# Side-chain replacements in an antibody Fv against a Eubacteriales sporulation protein

The target was a sporulation protein from Eubacteriales, or possibly one domain of it.

Target sequence: MRGQKNDDVTRTDSAGVFADALGGETLLTLIGTRAVHIENYRSILVYTDSEIRIQCRHYILSVSGKKLKICYYDKDEMKISGRLEVIRFE

Starting Fv, numbered sequentially along each chain: VH: QVQLVQSGAEVKKPGSSVKVSCKASGYTFTSHDISWVRQAPGQGLEYLGIILPFNGAANYNEKFKGRVTITADKSTSTAYMELSSLRSEDTAVYYCARGSGPYSSDVGFGDVWGQGTMVTVSS VL: DVVMTQSPLSLPVTLGQPASISCRSSQSLQLLSGNTLLYWFQQRPGQSPRRLIYKASNLDSGVPDRFSGSGSGTDFTLKISRVEAEDVGVYYCMQDDDPPYTFGQGTKLEIK

Co-folded model of the target and the binder:
């Protein structure tokens, strides 16, 4: 097996390598049951106070709950807050 | 280039409704959200809510829950804010402002503002 | 709701002198990504607000470089290195971290 040494790994390189290794996966960081931070999503499909649906590379992410809101978002990231009850991959 | 042009001033009676328009030009309307902000005479800025034009989803400041409706018409690139059950304290200049979207980067809230629409509520 | 507190509320300044405006938020405005969701707006008399600074420290296009923003977490500062006559107006900080988006009370800058 051929080994490969790579000494140019940085924060940006690590994030790129991580995304490549995961096939451009969406990264979720739960802040208890009150918020979720989402990285590497494709688009917003549904936005209501009880359900937010996010298109990801290989699935739809469904966040269900009460008083849901998108706090901030741009093309790279978003934060959803509220009473998070169910997170489903469809 | 990028512009948000609002409808003209309105004088309304208490208990009635007002609908202010905000026509966008110079960019892809569905690529950014539109927020509504008001300013009572001599006062600060107050957020009313936001519309995501690509799917019509809206979120409102709870202070105005039940009285404010924000909509968008993709075919005319126009956002609307309707405020019902008007009171004298609703007298303000109403602004639309462009913000972020799933296809924009490093934009954030308020890079482009409309010229404002004065709404006067008097008996 | 996130409370945004500005200081001072009235700021008389001599032409050519520096000015500094503070803004404090009731919670951190920093995302896990490191982005800080704090904005500065200028409203000249009779005009719509104009964004000066986005994400705490980034100067908007067309804004003179005598304006700068700094701070992180909950404490933020807008600075004007040399005040000019056209800088008269009201300055607002604002957050878009948690809806409803909220503004500071405003700081009225005037020439004395």
């Amino acid at each position: 097996m051929r080994g490969q040494k790579n000494d140019d790994v940085t924060r940006t390189d690590s994030a790129g390598v991580f995304a490549d290794a995961l096939g451009g996966e969406t990264l979720l960081t739960l802040i208890g049951t009150r918020a979720v931070h989402i990285e590497n999503y494709r688009s917003i499909l549904v936005y209501t106070d009880s359900e937010i649906r996010i298109q990801c590379r290989h699935y739809i992410l469904s966040v269900s709950g009460k008083k849901l809101k998108i706090c901030y978002y741009d093309k790279d990231e978003m934060k959803i807050s509220g009473r998070l009850e169910v997170i489903r991959f469809e | 280039q990028v512009q948000l042009v609002q409808s003209g001033a309105e004088v309304k009676k208490p208990g009635s409704s007002v609908k202010v328009s905000c026509k966008a030009s110079g960019y892809t309307f569905t690529s950014h959200d539109i927020s509504w902000v008001r300013q009572a005479p001599g006062q600060g800025l107050e957020y009313l809510g936001i519309i995501l034009p690509f799917n019509g989803a809206a979120n409102y400041n709870e202070k105005f829950k039940g009285r404010v409706t924000i909509t968008a018409d993709k075919s005319t690139s126009t956002a609307y804010m309707e405020l019902s059950s008007l009171r004298s304290e609703d007298t303000a200049v109403y602004y639309c402002a462009r913000g972020s979207g799933p296809y924009s980067s490093d934009v954030g809230f308020g890079d482009v503002w409309g010229q404002g629409t004065m709404v006067t509520v008097s008996s | 709701d996130v409370v945004m507190t500005q200081s001072p509320l009235s700021l008389p300044v001599t032409l050519g002198q520096p000015a500094s405006i503070s803004c404090r938020s009731s919670q951190s405005l920093q995302l896990l990504s490191g982005n800080t969701l704090l904005y500065w707006f200028q409203q000249r008399p009779g005009q719509s607000p104009r964004r000066l600074i986005y994400k705490a420290s980034n100067l908007d296009s067309g804004v003179p470089d005598r304006f700068s923003g700094s701070g992180s977490g909950t404490d933020f500062t807008l600075k004007i290195s040399r005040v000019e006559a056209e800088d008269v107006g009201v300055y607002y900080c604002m957050q878009d971290d948690d809806p409803p988006y909220t503004f500071g009370q405003g700081t009225k800058l005037e020439i004395k």

All structures and effects of sequence changes described here were predicted by computer, not measured.

Variant 1. Light S33→A replaced a CDR-L1 serine that hydrogen-bonded to target E77. The replacement was predicted to reduce affinity, so the starting Fv remained the parent sequence. The variant could not be placed reliably on the target. Alanine lacks a hydroxyl to offer the glutamate, which was the likely cost.

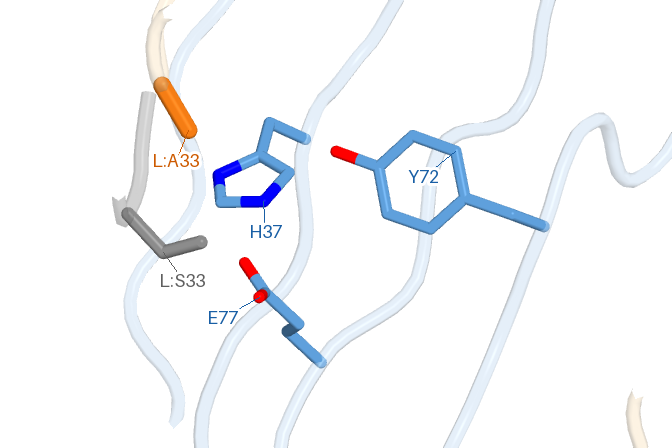
Light S33→A, with the old side chain in gray, the new one in orange, and target H37, Y72 and E77 in blue. Only one of the repeated predictions is pictured each time, with dashes for its possible hydrogen bonds; the text goes by what most predictions agree on, which may be fewer bonds.

Variant 2. Heavy A57→V + light Y101→L changed a CDR-H2 alanine resting on target Y47 and a CDR-L3 tyrosine hydrogen-bonded to the backbone of target C71. This binder was computed to bind about as strongly as the parent sequence and was not kept. Valine still met target Y47, but leucine made no lasting contact, and the Fv shifted. Contacts were both gained and lost elsewhere, and may have balanced out.

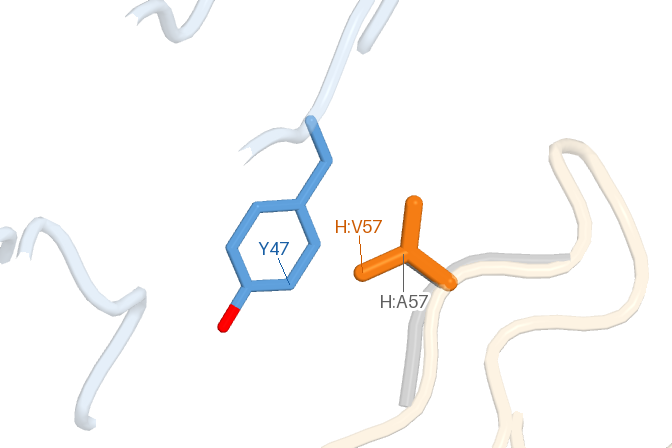
Heavy A57→V beside target Y47, with the old binder laid onto the new pose.

Variant 3. Light P99→L replaced a CDR-L3 proline that lay against target K69 and C71 and hydrogen-bonded through its backbone to that lysine. Predicted affinity improved, and this became the parent sequence. Leucine kept the same contacts, although heavy D33 lost its hydrogen bond to target Y73. The contacts alone did not explain the gain, but leucine may have fitted this strand more snugly.

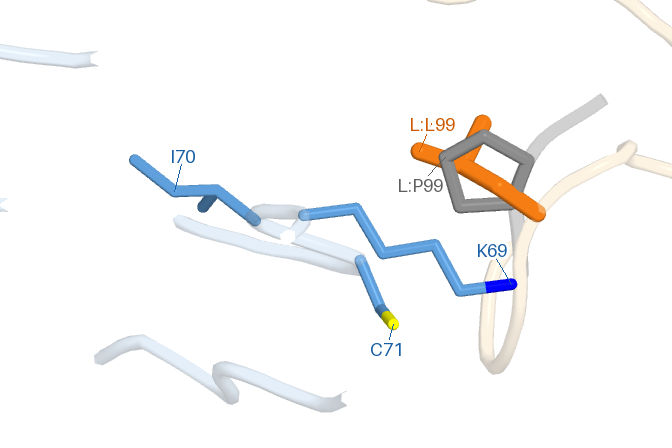
Light P99→L with target K69, I70 and C71.

Variant 4. Light S33→P again removed the serine bonded to target E77. Under this replacement, modelled binding was far worse, and the parent sequence stood. No dependable binding geometry emerged. Proline lacks the hydroxyl, as alanine does, and also constrains the backbone, so it may have distorted CDR-L1 as well.

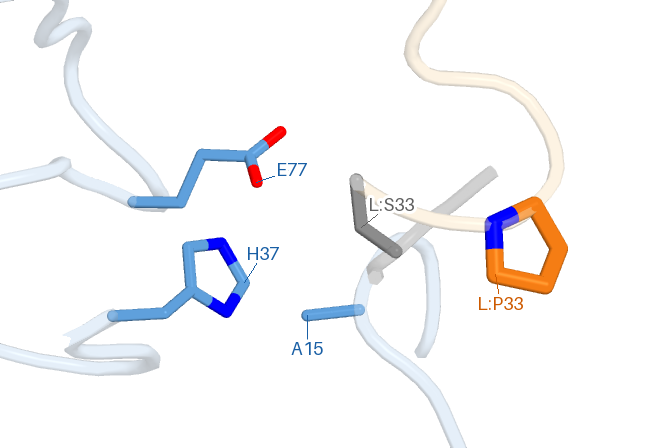
Light S33→P laid onto the earlier design's pose, with target A15, H37 and E77.

Variant 5. Heavy G101→S + heavy Y103→L altered two CDR-H3 residues: the glycine grazed target Y73, D74 and K75, and the tyrosine grazed target R42 and S43. This binder was expected to bind more avidly than the parent sequence, and both replacements were carried forward. Serine kept the faint contacts, while leucine brushed target K75. Heavy D33 and S100 gained hydrogen bonds to target Y73, and heavy D106 drew away from target D74 and D76. The loop may have settled better with less repulsion between acids, though neither replacement could be credited alone.

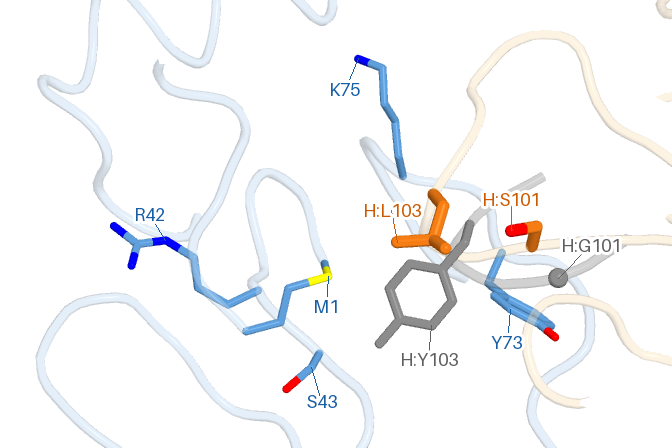
Heavy G101→S + heavy Y103→L with target M1, R42, S43, Y73 and K75.

Variant 6. Heavy N59→F + light L99→T changed a CDR-H2 asparagine just within reach of target Y47 and K69, and the leucine against target K69 and C71. The pair reduced predicted affinity and was dropped. Phenylalanine pressed against target Y47 and K69, but threonine only skimmed the strand and lost the backbone hydrogen bond. The new aromatic contact may not have repaid that loss.

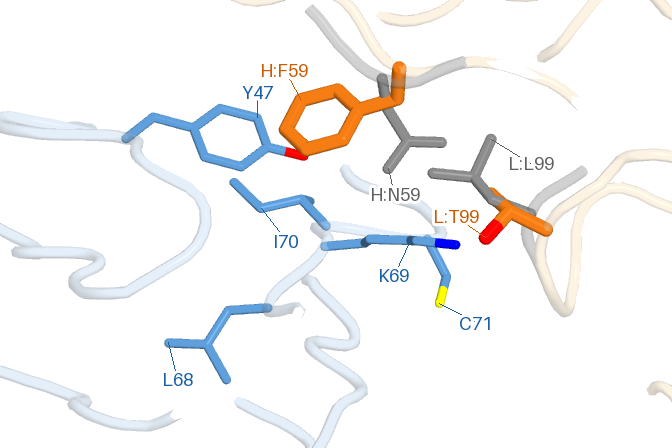
Heavy N59→F + light L99→T with target Y47, L68, K69, I70 and C71.

Variant 7. Heavy S105→K + light L37→I replaced a CDR-H3 serine touching target K75 and a CDR-L1 leucine touching target Y72. This binder was modelled as binding more weakly than the parent sequence, which was retained. Both new residues kept those partners, but light K55 and D97 lost hydrogen bonds to target Y72 and K79, respectively. Either placing lysine beside lysine or changing the branching next to the tyrosine could have been responsible.

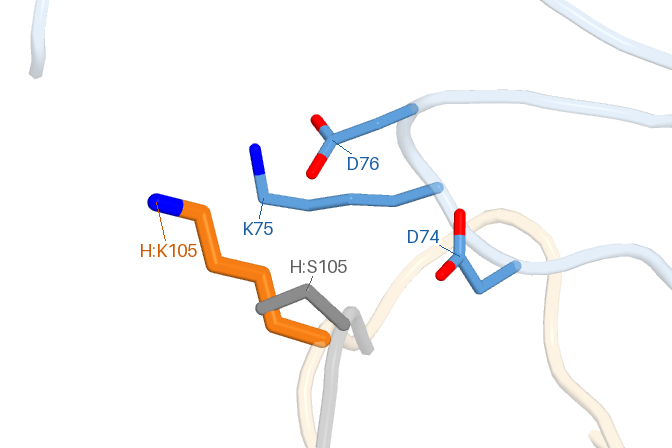
Heavy S105→K with target D74, K75 and D76.

Variant 8. Light S33→A + light L99→D removed both the hydroxyl bonded to target E77 and the leucine lying on target K69 and C71. Computed affinity weakened greatly, and neither was kept. The variant's position on the target was uncertain. The penalty exceeded that of the alanine alone in variant 1, suggesting that aspartate suited the leucine's site poorly despite the nearby lysine.

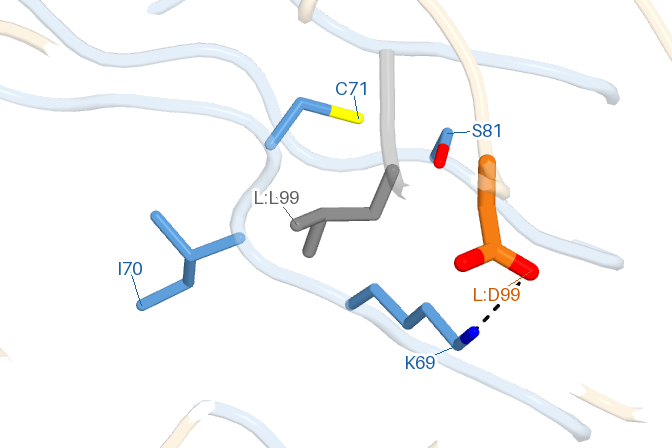
Light L99→D with target K69, I70, C71 and S81.

Variant 9. Light L99→W changed only the leucine against target K69 and C71. With tryptophan there, predicted binding was worse, so leucine stayed. The ring contacted target K69 but not C71, and light D98 lost its salt bridge to that lysine. Tryptophan was probably too bulky to sit as leucine had.

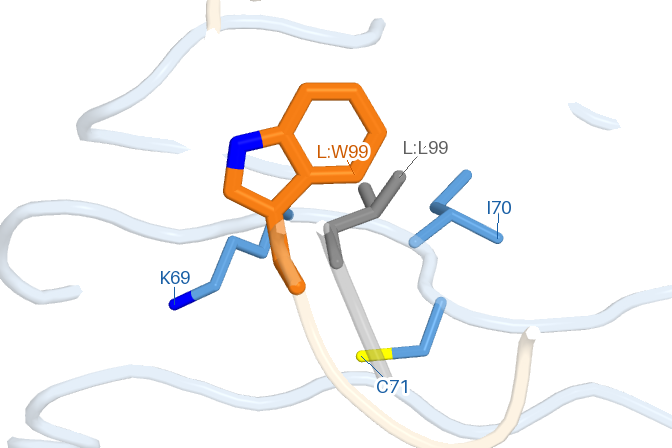
Light L99→W with target K69, I70 and C71.

Variant 10. Heavy N59→S + heavy L103→G shortened two peripheral residues, the first grazing target Y47 and K69 and the second target K75. This binder was expected to bind far less avidly than the parent sequence and was set aside. Serine still brushed target Y47, as glycine did target K75. Such small contact changes did not explain the drop, although glycine might have made CDR-H3 too flexible.

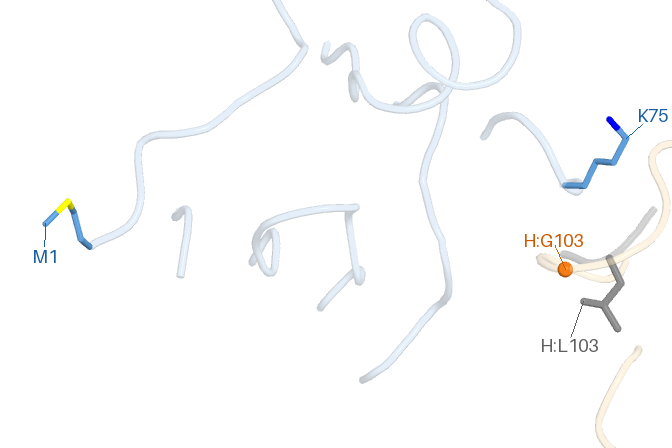
Heavy L103→G with target M1 and K75.

Variant 11. Light D96→N + light D98→E changed two CDR-L3 aspartates, one against target Y72 and the other salt-bridged to target K69. The pair was roughly neutral for predicted affinity and was not adopted. Asparagine kept the tyrosine contact, glutamate paired with target K79 instead, and heavy S105 gained a hydrogen bond to target D76. One salt bridge may simply have stood in for another.

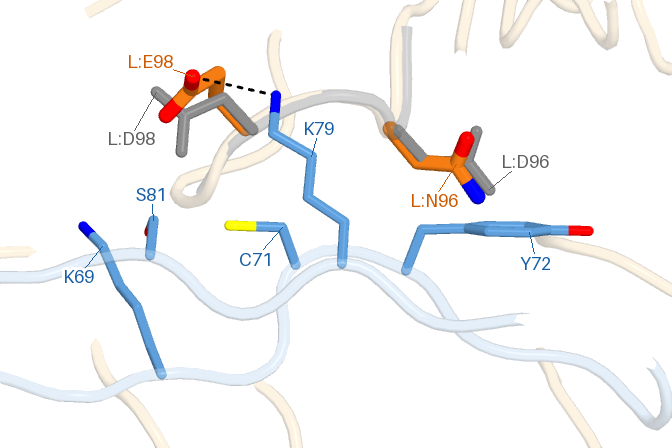
Light D96→N + light D98→E with target K69, C71, Y72, K79 and S81.

Variant 12. Light D97→V replaced an aspartate that held target K79 by a salt bridge and a backbone hydrogen bond. This binder was computed to bind about as strongly as the parent sequence, which was left unchanged. Valine preserved only the backbone bond, and heavy S105 no longer rested on target K75. The salt bridge apparently contributed little, as is common when water competes for the charges.

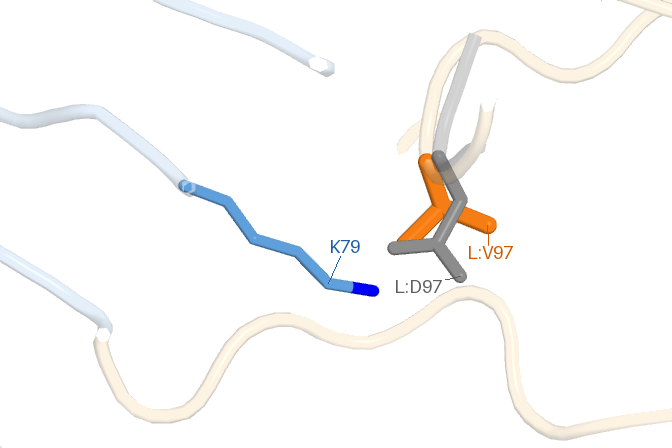
Light D97→V with target K79.

Variant 13. Heavy N55→L + heavy L103→Y changed a CDR-H2 asparagine that skimmed target V46 and Y47, and restored tyrosine in place of the leucine near target K75. Predicted affinity improved greatly, and both entered the parent sequence. Heavy L55 settled against target I44, heavy Y103 only brushed target K75, and heavy D33 added packing against target Y73. Matching leucine with isoleucine offered a plausible hydrophobic gain, but the tyrosine may also have supported CDR-H3, and the two effects were not separated.

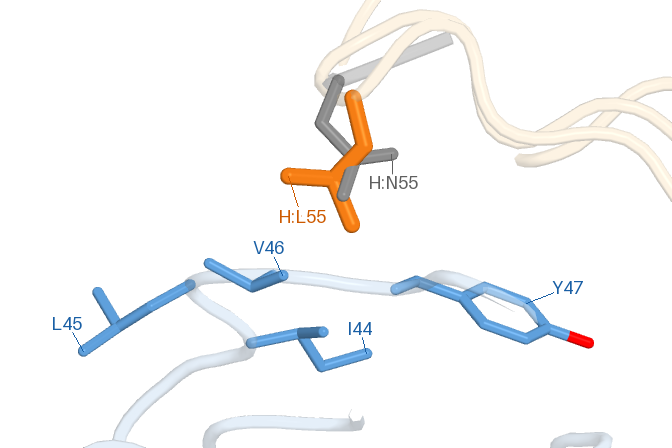
Heavy N55→L with target I44, L45, V46 and Y47.

Variant 14. Heavy S100→D + light N35→S replaced a CDR-H3 serine bonded to target Y73 through both side chain and backbone, and a CDR-L1 asparagine bonded to target E77. Under these replacements, modelled binding was worse, and both were discarded. Light S35 kept its hydrogen bond. Heavy D100 lay against target Y72 and Y73 but lost the side-chain bond to the latter's backbone. A charged aspartate cannot donate a hydrogen bond as serine can, which may have mattered here.

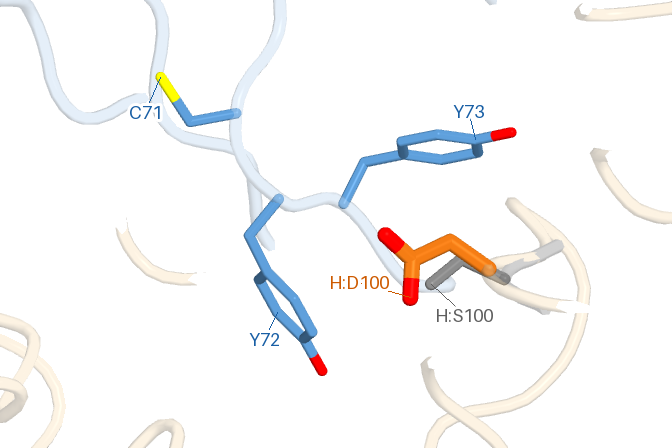
Heavy S100→D with target C71, Y72 and Y73.

Variant 15. Heavy S100→I + light Y39→L changed the same serine at target Y73 and a CDR-L1 tyrosine that just reached target Y72. This binder was expected to bind less avidly than the parent sequence and was not kept. Isoleucine touched target Y73 without either hydrogen bond, leucine had no stable partner, and light K55 lost its bond to target Y72. Nonpolar contact apparently could not make up for these polar ones, though either replacement could have contributed.

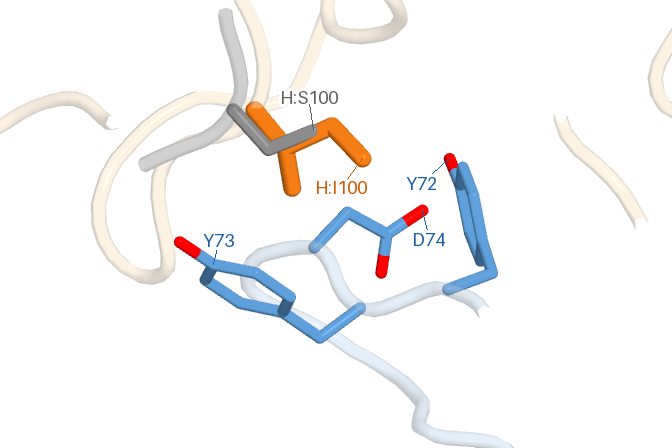
Heavy S100→I with target Y72, Y73 and D74.

Variant 16. Heavy D106→V replaced a CDR-H3 aspartate that by now had no persistent target contact. The replacement was predicted to be about neutral for affinity and was not carried forward. Valine also stayed clear of the target, which probably explained the tolerance, although heavy L55 and S105 picked up contacts with target L45 and K75, respectively.

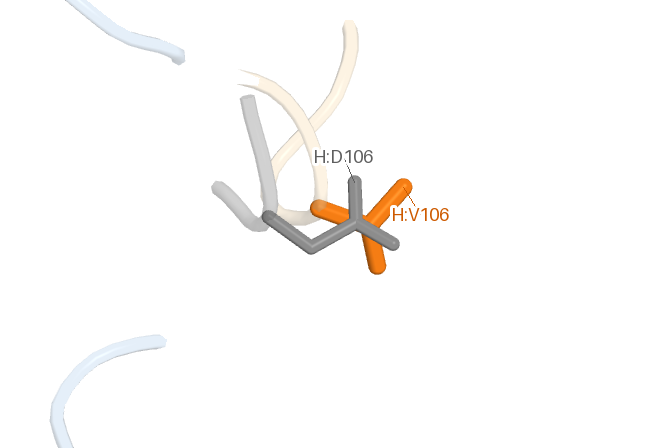
Heavy D106→V, with no target residue close enough to be drawn.

The best design overall was variant 13, predicted to bind far better than the start and modelled with a confident interface. Its net replacements were heavy N55→L + heavy G101→S + light P99→L.

Final Fv: VH: QVQLVQSGAEVKKPGSSVKVSCKASGYTFTSHDISWVRQAPGQGLEYLGIILPFLGAANYNEKFKGRVTITADKSTSTAYMELSSLRSEDTAVYYCARGSSPYSSDVGFGDVWGQGTMVTVSS VL: DVVMTQSPLSLPVTLGQPASISCRSSQSLQLLSGNTLLYWFQQRPGQSPRRLIYKASNLDSGVPDRFSGSGSGTDFTLKISRVEAEDVGVYYCMQDDDLPYTFGQGTKLEIK

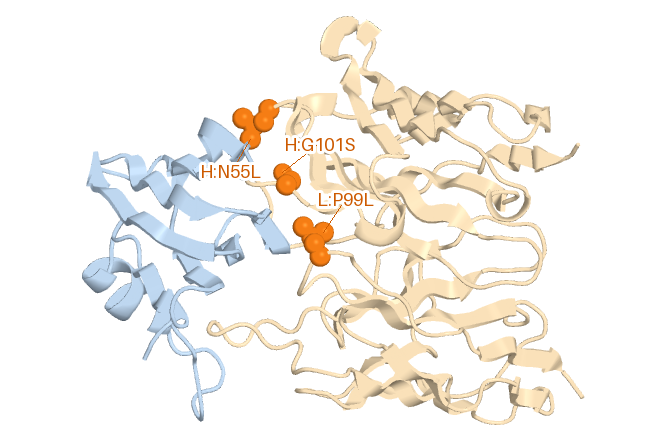
The whole final complex, with the target in pale blue, the binder in pale orange and the side chains that differ from the start as orange spheres.

Taken together, the predictions favored a binder that gripped the target strand from K69 to Y73 with hydrogen bonds and moderately sized nonpolar side chains. Light L31, L37 and D96 surrounded target Y72, while heavy D33, L52, S100 and P102 surrounded target Y73. Serine was favored at light 33, facing target E77, and probably at heavy 100, facing the target backbone. Leucine fared best at light 99, against target K69 and C71. Leucine at heavy 55, against target I44, was favored together with tyrosine at heavy 103.

The predictions argued against alanine or proline at light 33, and tryptophan or proline at light 99. On the less direct evidence of paired replacements, they also disfavored threonine or aspartate at light 99, aspartate or isoleucine at heavy 100, glycine at heavy 103 and lysine at heavy 105. The charges at light 97 and heavy 106 appeared dispensable.